# Substitutions in a nanobody against 2-aminomuconate deaminase

A tyrosine on a helix marks this site on Pseudomonas 2-aminomuconate deaminase. With the leucine next to it, it offers a small hydrophobic patch on a surface otherwise rich in acidic and basic side chains. The binder is a nanobody of 120 residues.

Target sequence: MKNDPIQRCFSAAKWEKAGGYCRALRAGNIIVTSGTVAFDEDGNPYAPNDVYLQTRRCLEIIEAALQQLGTDRTRIIATRMYTTNVNWWPEIAKAHKAFFDGCEPTTMLLGVCALIGPEYLVEIEAQAQAATP

Starting nanobody: QVKLQQSGGGLVQPGGSLRLSCAASESISSFIRLGWYRQAPGNQRELVATIFDDGITSYADSVKGRFTISRDNAKNTVYLQMNNLEPGDTAVYYCNLIRFDKYSPLLIYWGQGTQVTVSS

In silico complex, binder last:
Amino acid sequence: MKNDPIQRCFSAAKWEKAGGYCRALRAGNIIVTSGTVAFDEDGNPYAPNDVYLQTRRCLEIIEAALQQLGTDRTRIIATRMYTTNVNWWPEIAKAHKAFFDGCEPTTMLLGVCALIGPEYLVEIEAQAQAATP
Amino acid sequence: QVKLQQSGGGLVQPGGSLRLSCAASESISSFIRLGWYRQAPGNQRELVATIFDDGITSYADSVKGRFTISRDNAKNTVYLQMNNLEPGDTAVYYCNLIRFDKYSPLLIYWGQGTQVTVSS
Repeated sequence: MKNDPIQRCFSAAKWEKAGGYCRALRAGNIIVTSGTVAFDEDGNPYAPNDVYLQTRRCLEIIEAALQQLGTDRTRIIATRMYTTNVNWWPEIAKAHKAFFDGCEPTTMLLGVCALIGPEYLVEIEAQAQAATP
Repeated sequence: QVKLQQSGGGLVQPGGSLRLSCAASESISSFIRLGWYRQAPGNQRELVATIFDDGITSYADSVKGRFTISRDNAKNTVYLQMNNLEPGDTAVYYCNLIRFDKYSPLLIYWGQGTQVTVSS
């Protein structure tokens, strides 16, 4: 059992257990995350009216999951960002830029009609490539 | 510790104007985002206007064209010019400053709040 090539990590979000998914998954040197909204330490919505703070929080949750799986933001190769209003792009881009300054991934920002709850303004997924041991 | 001192609120008739000020105890050029929130009784705080370190601004739809955020780095002060005020603009207004240090946690600072009342 110890040679399973797939590692999973989980967070405080209660929906992971209820929905049958993990925060991030490592298969070899490839790590992918679930779509991540801004939740606080108790799993409640974070900063519900501030998309800059939510974008930063999504990225922090993602990096914490990567760190549990042996890497960090410097190995993220792609982010995909979904927002309920594309006109917020300056706030979203500023948070993304501040987070990734010096280790910029590829990215995408799309408008969607809704996220899982009205408090969430942005959702982010990421893919990383960990360094070979 | 950064301290924020707000001023400039008050009572105004519909269609009137006010300018809110938020003075910081140290240089505001070190902050990545300066902004204003407002909170009406019984509601959550809502983001009203922001200005980034490179001058890019953003506004809530409800205030676009009427409110203007600006800053004076020499005076360490961020401003909110509010024109053509409506009763729906009645709220406590809070300035909000965000400092980012790549090697430290995100630091968020709030002013004490300034009441704005637009008579109905």

Every structure here is computed, and every statement about binding comes from a prediction of the interface rather than a measurement. Numbering runs sequentially along each chain and follows no antibody scheme.

The tyrosine is target Y52, and in the starting model binder R33, F52 and I98 all rest against it. Around that patch, binder R33 forms salt bridges with target D50 and E91, while binder D53 and D54 pair with target K94. Each candidate makes a single substitution in the parent, meaning the best nanobody up to that point.

## Candidate 1: T50K

The complex with T50K is predicted to be far looser than with the parent. Binder T50, in CDR2, lies against target E91 and hydrogen bonds to it. A lysine could in principle pair with that glutamate, but the variant has no reliable docked arrangement. Perhaps the longer side chain cannot fit, or its charge comes too near binder R33, which already engages target E91.

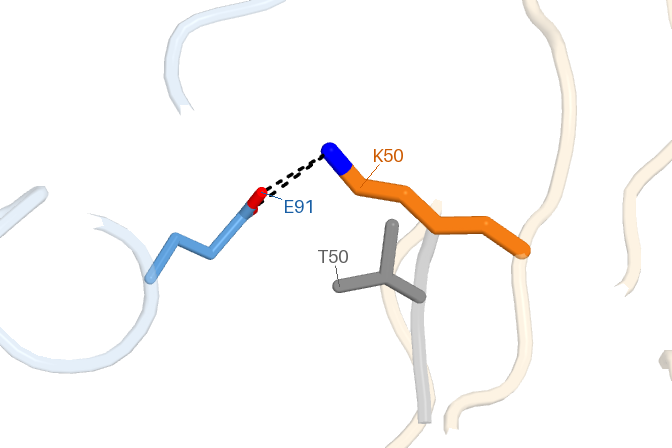
T50K beside target E91, with the old side chain in gray, the new one in orange and the target in blue. The close-ups each come from a single predicted structure, whose polar contacts are dashed; the text goes by what most predictions agree on, which may be fewer bonds.

## Candidate 2: L106D

The computed binding call for L106D is a gain. The CDR3 leucine only grazes target L53 and R56, whereas the aspartate settles against R56, forms a salt bridge with it and hydrogen bonds to target Y52. Elsewhere, binder I32 meets target K94, binder S58 hydrogen bonds to target E91, and the backbone of binder D101 bonds to target R56. These gains apparently outweigh the cost of placing a negative charge near target E60. L106D is carried forward as the new parent.

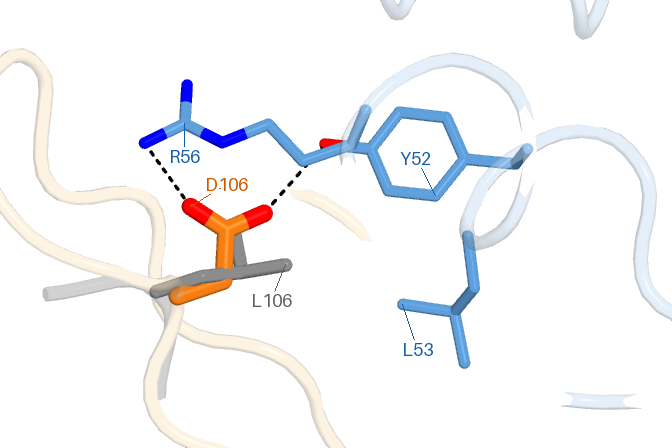
L106D with target Y52, L53 and R56.

## Candidate 3: D106Y

In the prediction, D106Y makes the nanobody bind much worse. It removes the carboxylate that links CDR3 to target Y52 and R56, and the model can no longer place the binder with confidence. Relief from the like charge of target E60 evidently does not compensate. Since leucine is accommodated here in the starting design, the bulk of the ring may matter as well as the lost charge.

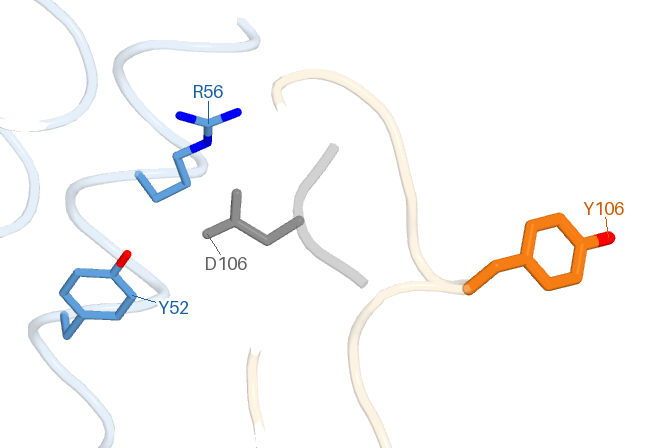
D106Y laid onto the parent's pose, with target Y52 and R56.

## Candidate 4: S58E

The S58E variant is expected to bind far less strongly. In the parent, this CDR2 serine touches target E91 and hydrogen bonds to it. The variant gives no trustworthy structure to inspect, but repulsion is a reasonable inference, as a small hydrogen bond donor becomes a larger acid facing another acid.

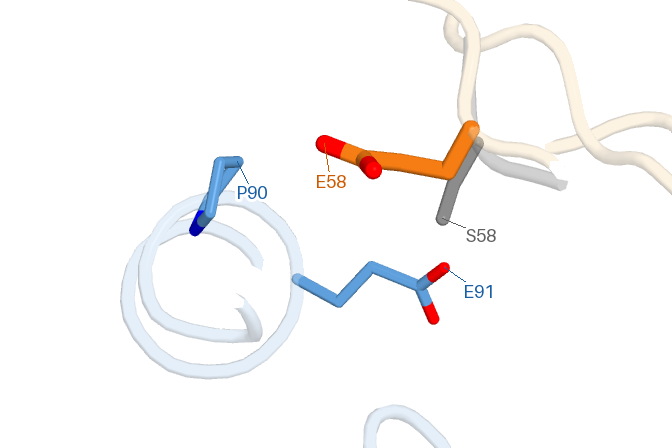
S58E with target P90 and E91.

## Candidate 5: D106W

With D106W, the modelled complex is much looser than the parent's. Tryptophan cannot reproduce the aspartate's salt bridge to target R56 and is unlikely to keep the same hydrogen bond to target Y52. No dependable pose emerges. Aromatic rings often stack well on arginine, but the tyrosine and tryptophan results together suggest that this position does not allow it.

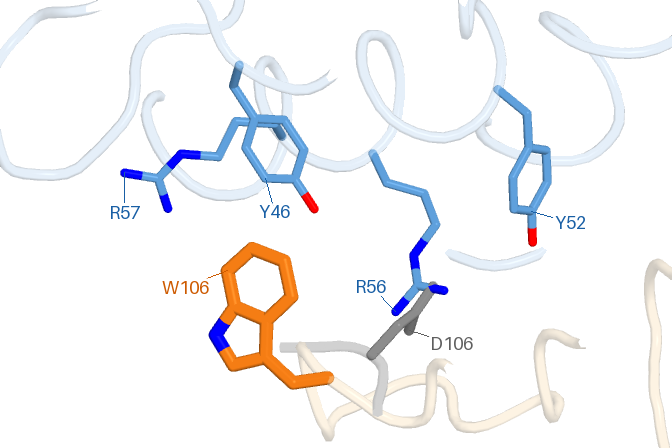
D106W with target Y46, Y52, R56 and R57.

## Candidate 6: R33S

For R33S, the predicted effect on binding is a large loss. The parent's CDR1 arginine pairs with target D50 and leans on target Y52, so it serves both the charged and the aromatic parts of the site. Serine has neither the charge nor the reach, which probably explains why the variant finds no convincing position on the target.

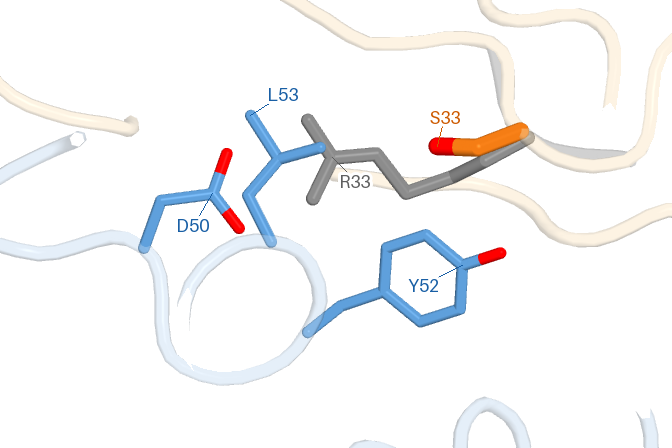
R33S laid onto the parent's pose, with target D50, Y52 and L53.

## Candidate 7: Y103Q

Y103Q leaves predicted binding about where it is. Binder Y103, in CDR3, only brushes target R73, and the glutamine makes no consistent contact. The ring seems to contribute little in this parent, and the substitution is not carried forward.

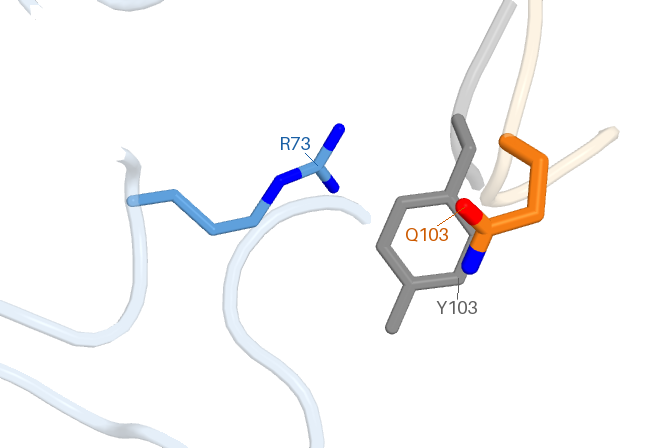
Y103Q with target R73.

## Candidate 8: I108G

The I108G variant is predicted to bind less strongly. Binder I108, late in CDR3, lies against target L53, and glycine has no side chain to maintain that hydrophobic contact. Binder F100 also loses its packing against target R56, so the isoleucine may help hold the rest of the loop in place.

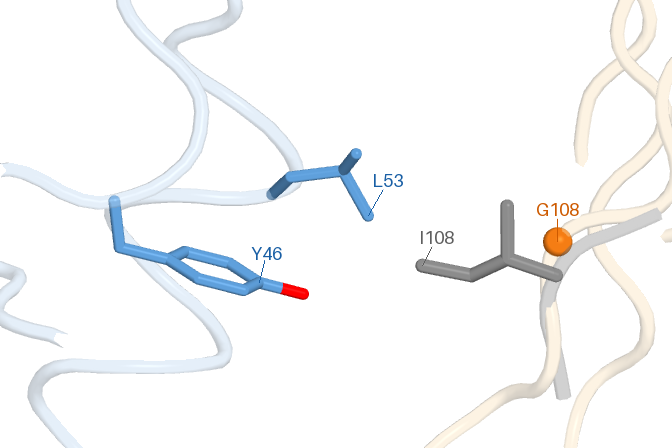
I108G with target Y46 and L53.

## Candidate 9: S104K

The nanobody bearing S104K is predicted to form a tighter complex than the parent. This CDR3 position hydrogen bonds to target R56 through its backbone both before and after, and the lysine side chain picks up no partner. The contacts therefore do not explain the improvement. S104K joins L106D in the parent.

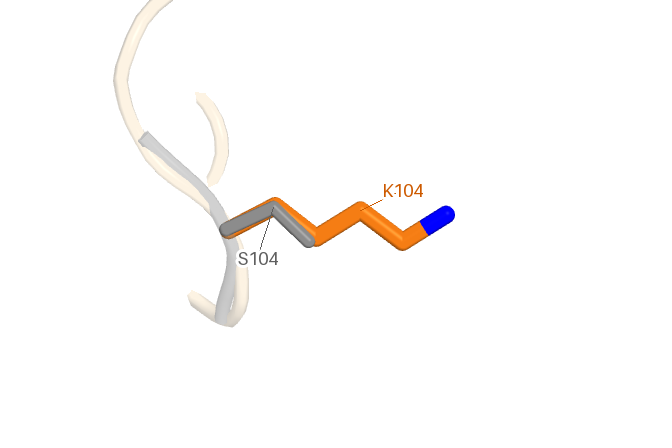
S104K, with no target residue close enough to be drawn.

## Candidate 10: F52A

The computed call for F52A is a large loss of binding. Binder F52, in CDR2, packs against target Y52, E91 and K94, whereas the alanine variant cannot be docked with any certainty. Glutamate and lysine have hydrocarbon stems that a nonpolar side chain can cover, and a methyl group is probably too small to do so.

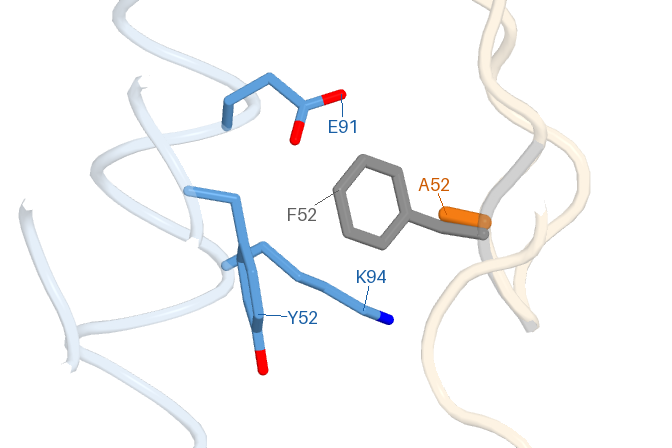
F52A with target Y52, E91 and K94.

## Candidate 11: K102G

K102G makes the nanobody a weaker binder in the model. Binder K102, in CDR3, hydrogen bonds through its backbone to target R73 and also bonds to the backbone of target D101. Glycine keeps neither interaction and merely skims target R56. The backbones of binder D101 and K104 lose their bonds to that arginine, and binder D106 stops packing against it. Such widespread loss suggests a loop that has become both less tethered and more flexible.

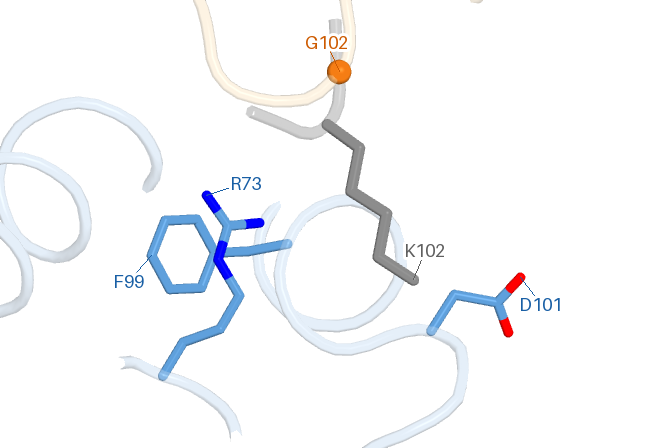
K102G with target R73, F99 and D101.

## Candidate 12: I32Q

The I32Q variant is expected to bind much less strongly. Binder I32, in CDR1, sits against target Y52 and K94, while the more polar glutamine holds no lasting contact. Binder R33 gains packing on target Y52, but binder D106 loses its hydrogen bond to that tyrosine. Target R56 also loses its packing with binder D106 and its bond to the backbone of binder K104. The isoleucine may thus help seat the nanobody so that CDR3 can engage.

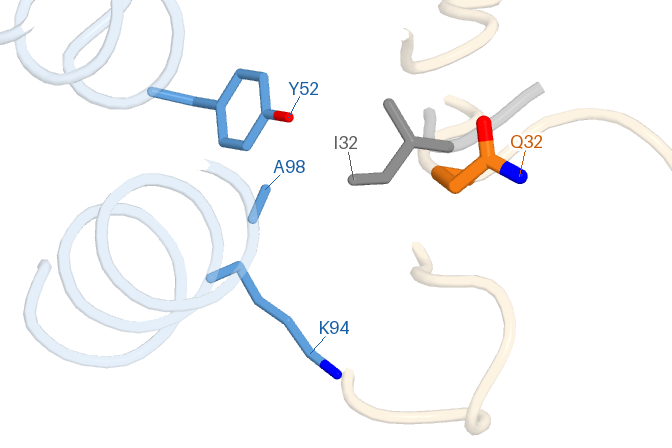
I32Q with target Y52, K94 and A98.

## Candidate 13: F52L

The modelled complex with F52L is tighter than with the parent. Leucine keeps the phenylalanine's packing against target E91 and K94, gives up target Y52 and reaches target P90. Nearby, binder I56 also comes to rest on that proline. Taken with the alanine result, this suggests that the position needs hydrophobic bulk but no ring, and that a branched side chain lets CDR2 fit the helix better. The parent now carries F52L, S104K and L106D.

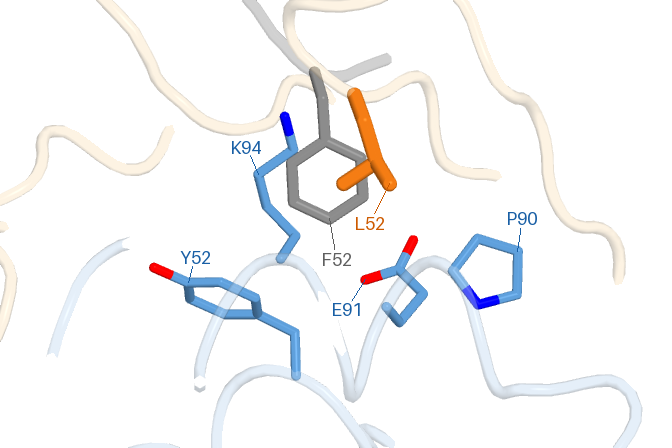
F52L with target Y52, P90, E91 and K94.

## Candidate 14: F100S

The predicted binding call for F100S is essentially no change. The CDR3 phenylalanine packs against target A98, while serine makes only glancing contact with target Y52, R56 and A98. Backbone hydrogen bonds from binder D101 to target R56 and from binder K102 to target R73 disappear, and binder Y103 gains packing on R73. That gain may offset the losses, though the contacts do not fully account for the even result. The parent keeps F100.

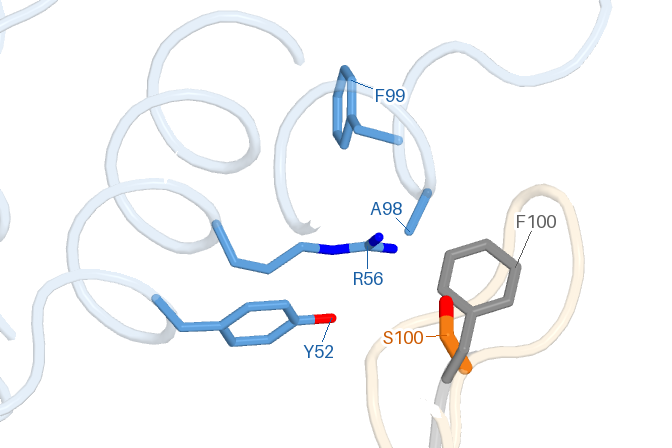
F100S with target Y52, R56, A98 and F99.

## Candidate 15: D53A

D53A is computed to make the nanobody bind far worse. The CDR2 aspartate forms a salt bridge with target K94, which alanine scarcely reaches, and binder L52 also loses its packing on target E91. The neighbouring binder D54 is apparently not enough by itself, perhaps because D53 positions the loop as well as supplying charge.

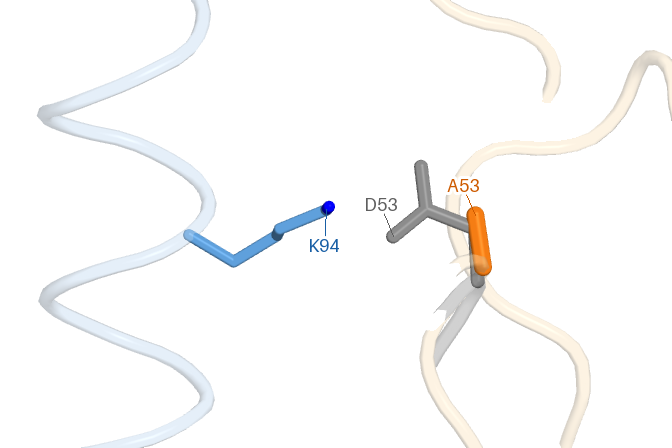
D53A with target K94.

## Candidate 16: L52S

The L52S variant is predicted to bind far less strongly. The parent's leucine covers target P90, E91 and K94, and with serine the model settles on no credible binding mode. Serine is small like alanine and polar besides, which supports the inference that this position needs a substantial nonpolar side chain.

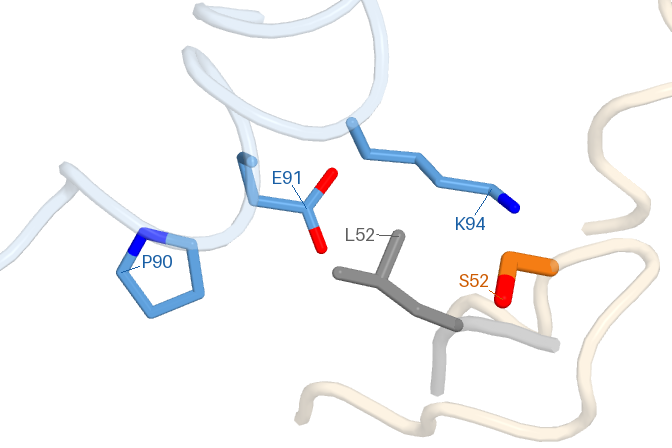
L52S with target P90, E91 and K94.

## The final design: F52L, S104K and L106D

The best design of the run is candidate 13. It is predicted to bind far better than the starting nanobody, although confidence in its modelled interface is only moderate.

Final sequence: QVKLQQSGGGLVQPGGSLRLSCAASESISSFIRLGWYRQAPGNQRELVATILDDGITSYADSVKGRFTISRDNAKNTVYLQMNNLEPGDTAVYYCNLIRFDKYKPDLIYWGQGTQVTVSS

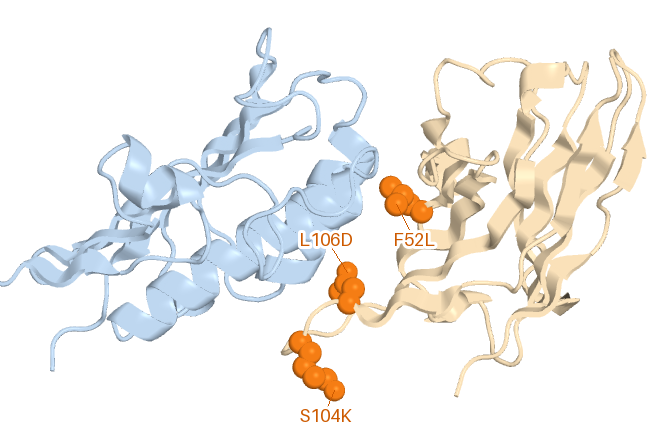
The whole final complex, with the target in pale blue, the binder in pale orange and the side chains of F52L, S104K and L106D as orange spheres.

## What this target wants from a binder

Along the target helix bearing P90, E91 and K94, the predictions favor nonpolar packing flanked by matching polar groups. At binder position 52, leucine does better than phenylalanine, and alanine and serine do far worse. Target K94 is well served by hydrophobic I32 and acidic D53 on the binder. Facing target E91, the small hydroxyl side chains of binder T50 and S58 are strongly preferred to lysine and glutamate respectively. Binder R33 supplies the long, positive side chain that spans target D50 and E91 in the final model.

Around target Y52, L53 and R56, the predictions favor a CDR3 with aspartate at 106 and a hydrophobic side chain such as isoleucine at 108. Lysine is preferred to glycine at 102 and, for reasons the contacts leave open, to serine at 104. Binder positions 100 and 103 look more tolerant, since each can give up its ring with little predicted effect.

The changes to avoid, on these predictions, are large aromatics at binder 106, an acid at 58 beside target E91, glycine at the CDR3 anchors 102 and 108, and any loss of the hydrophobic packing at 32 and 52 or the charge pairing at 33 and 53.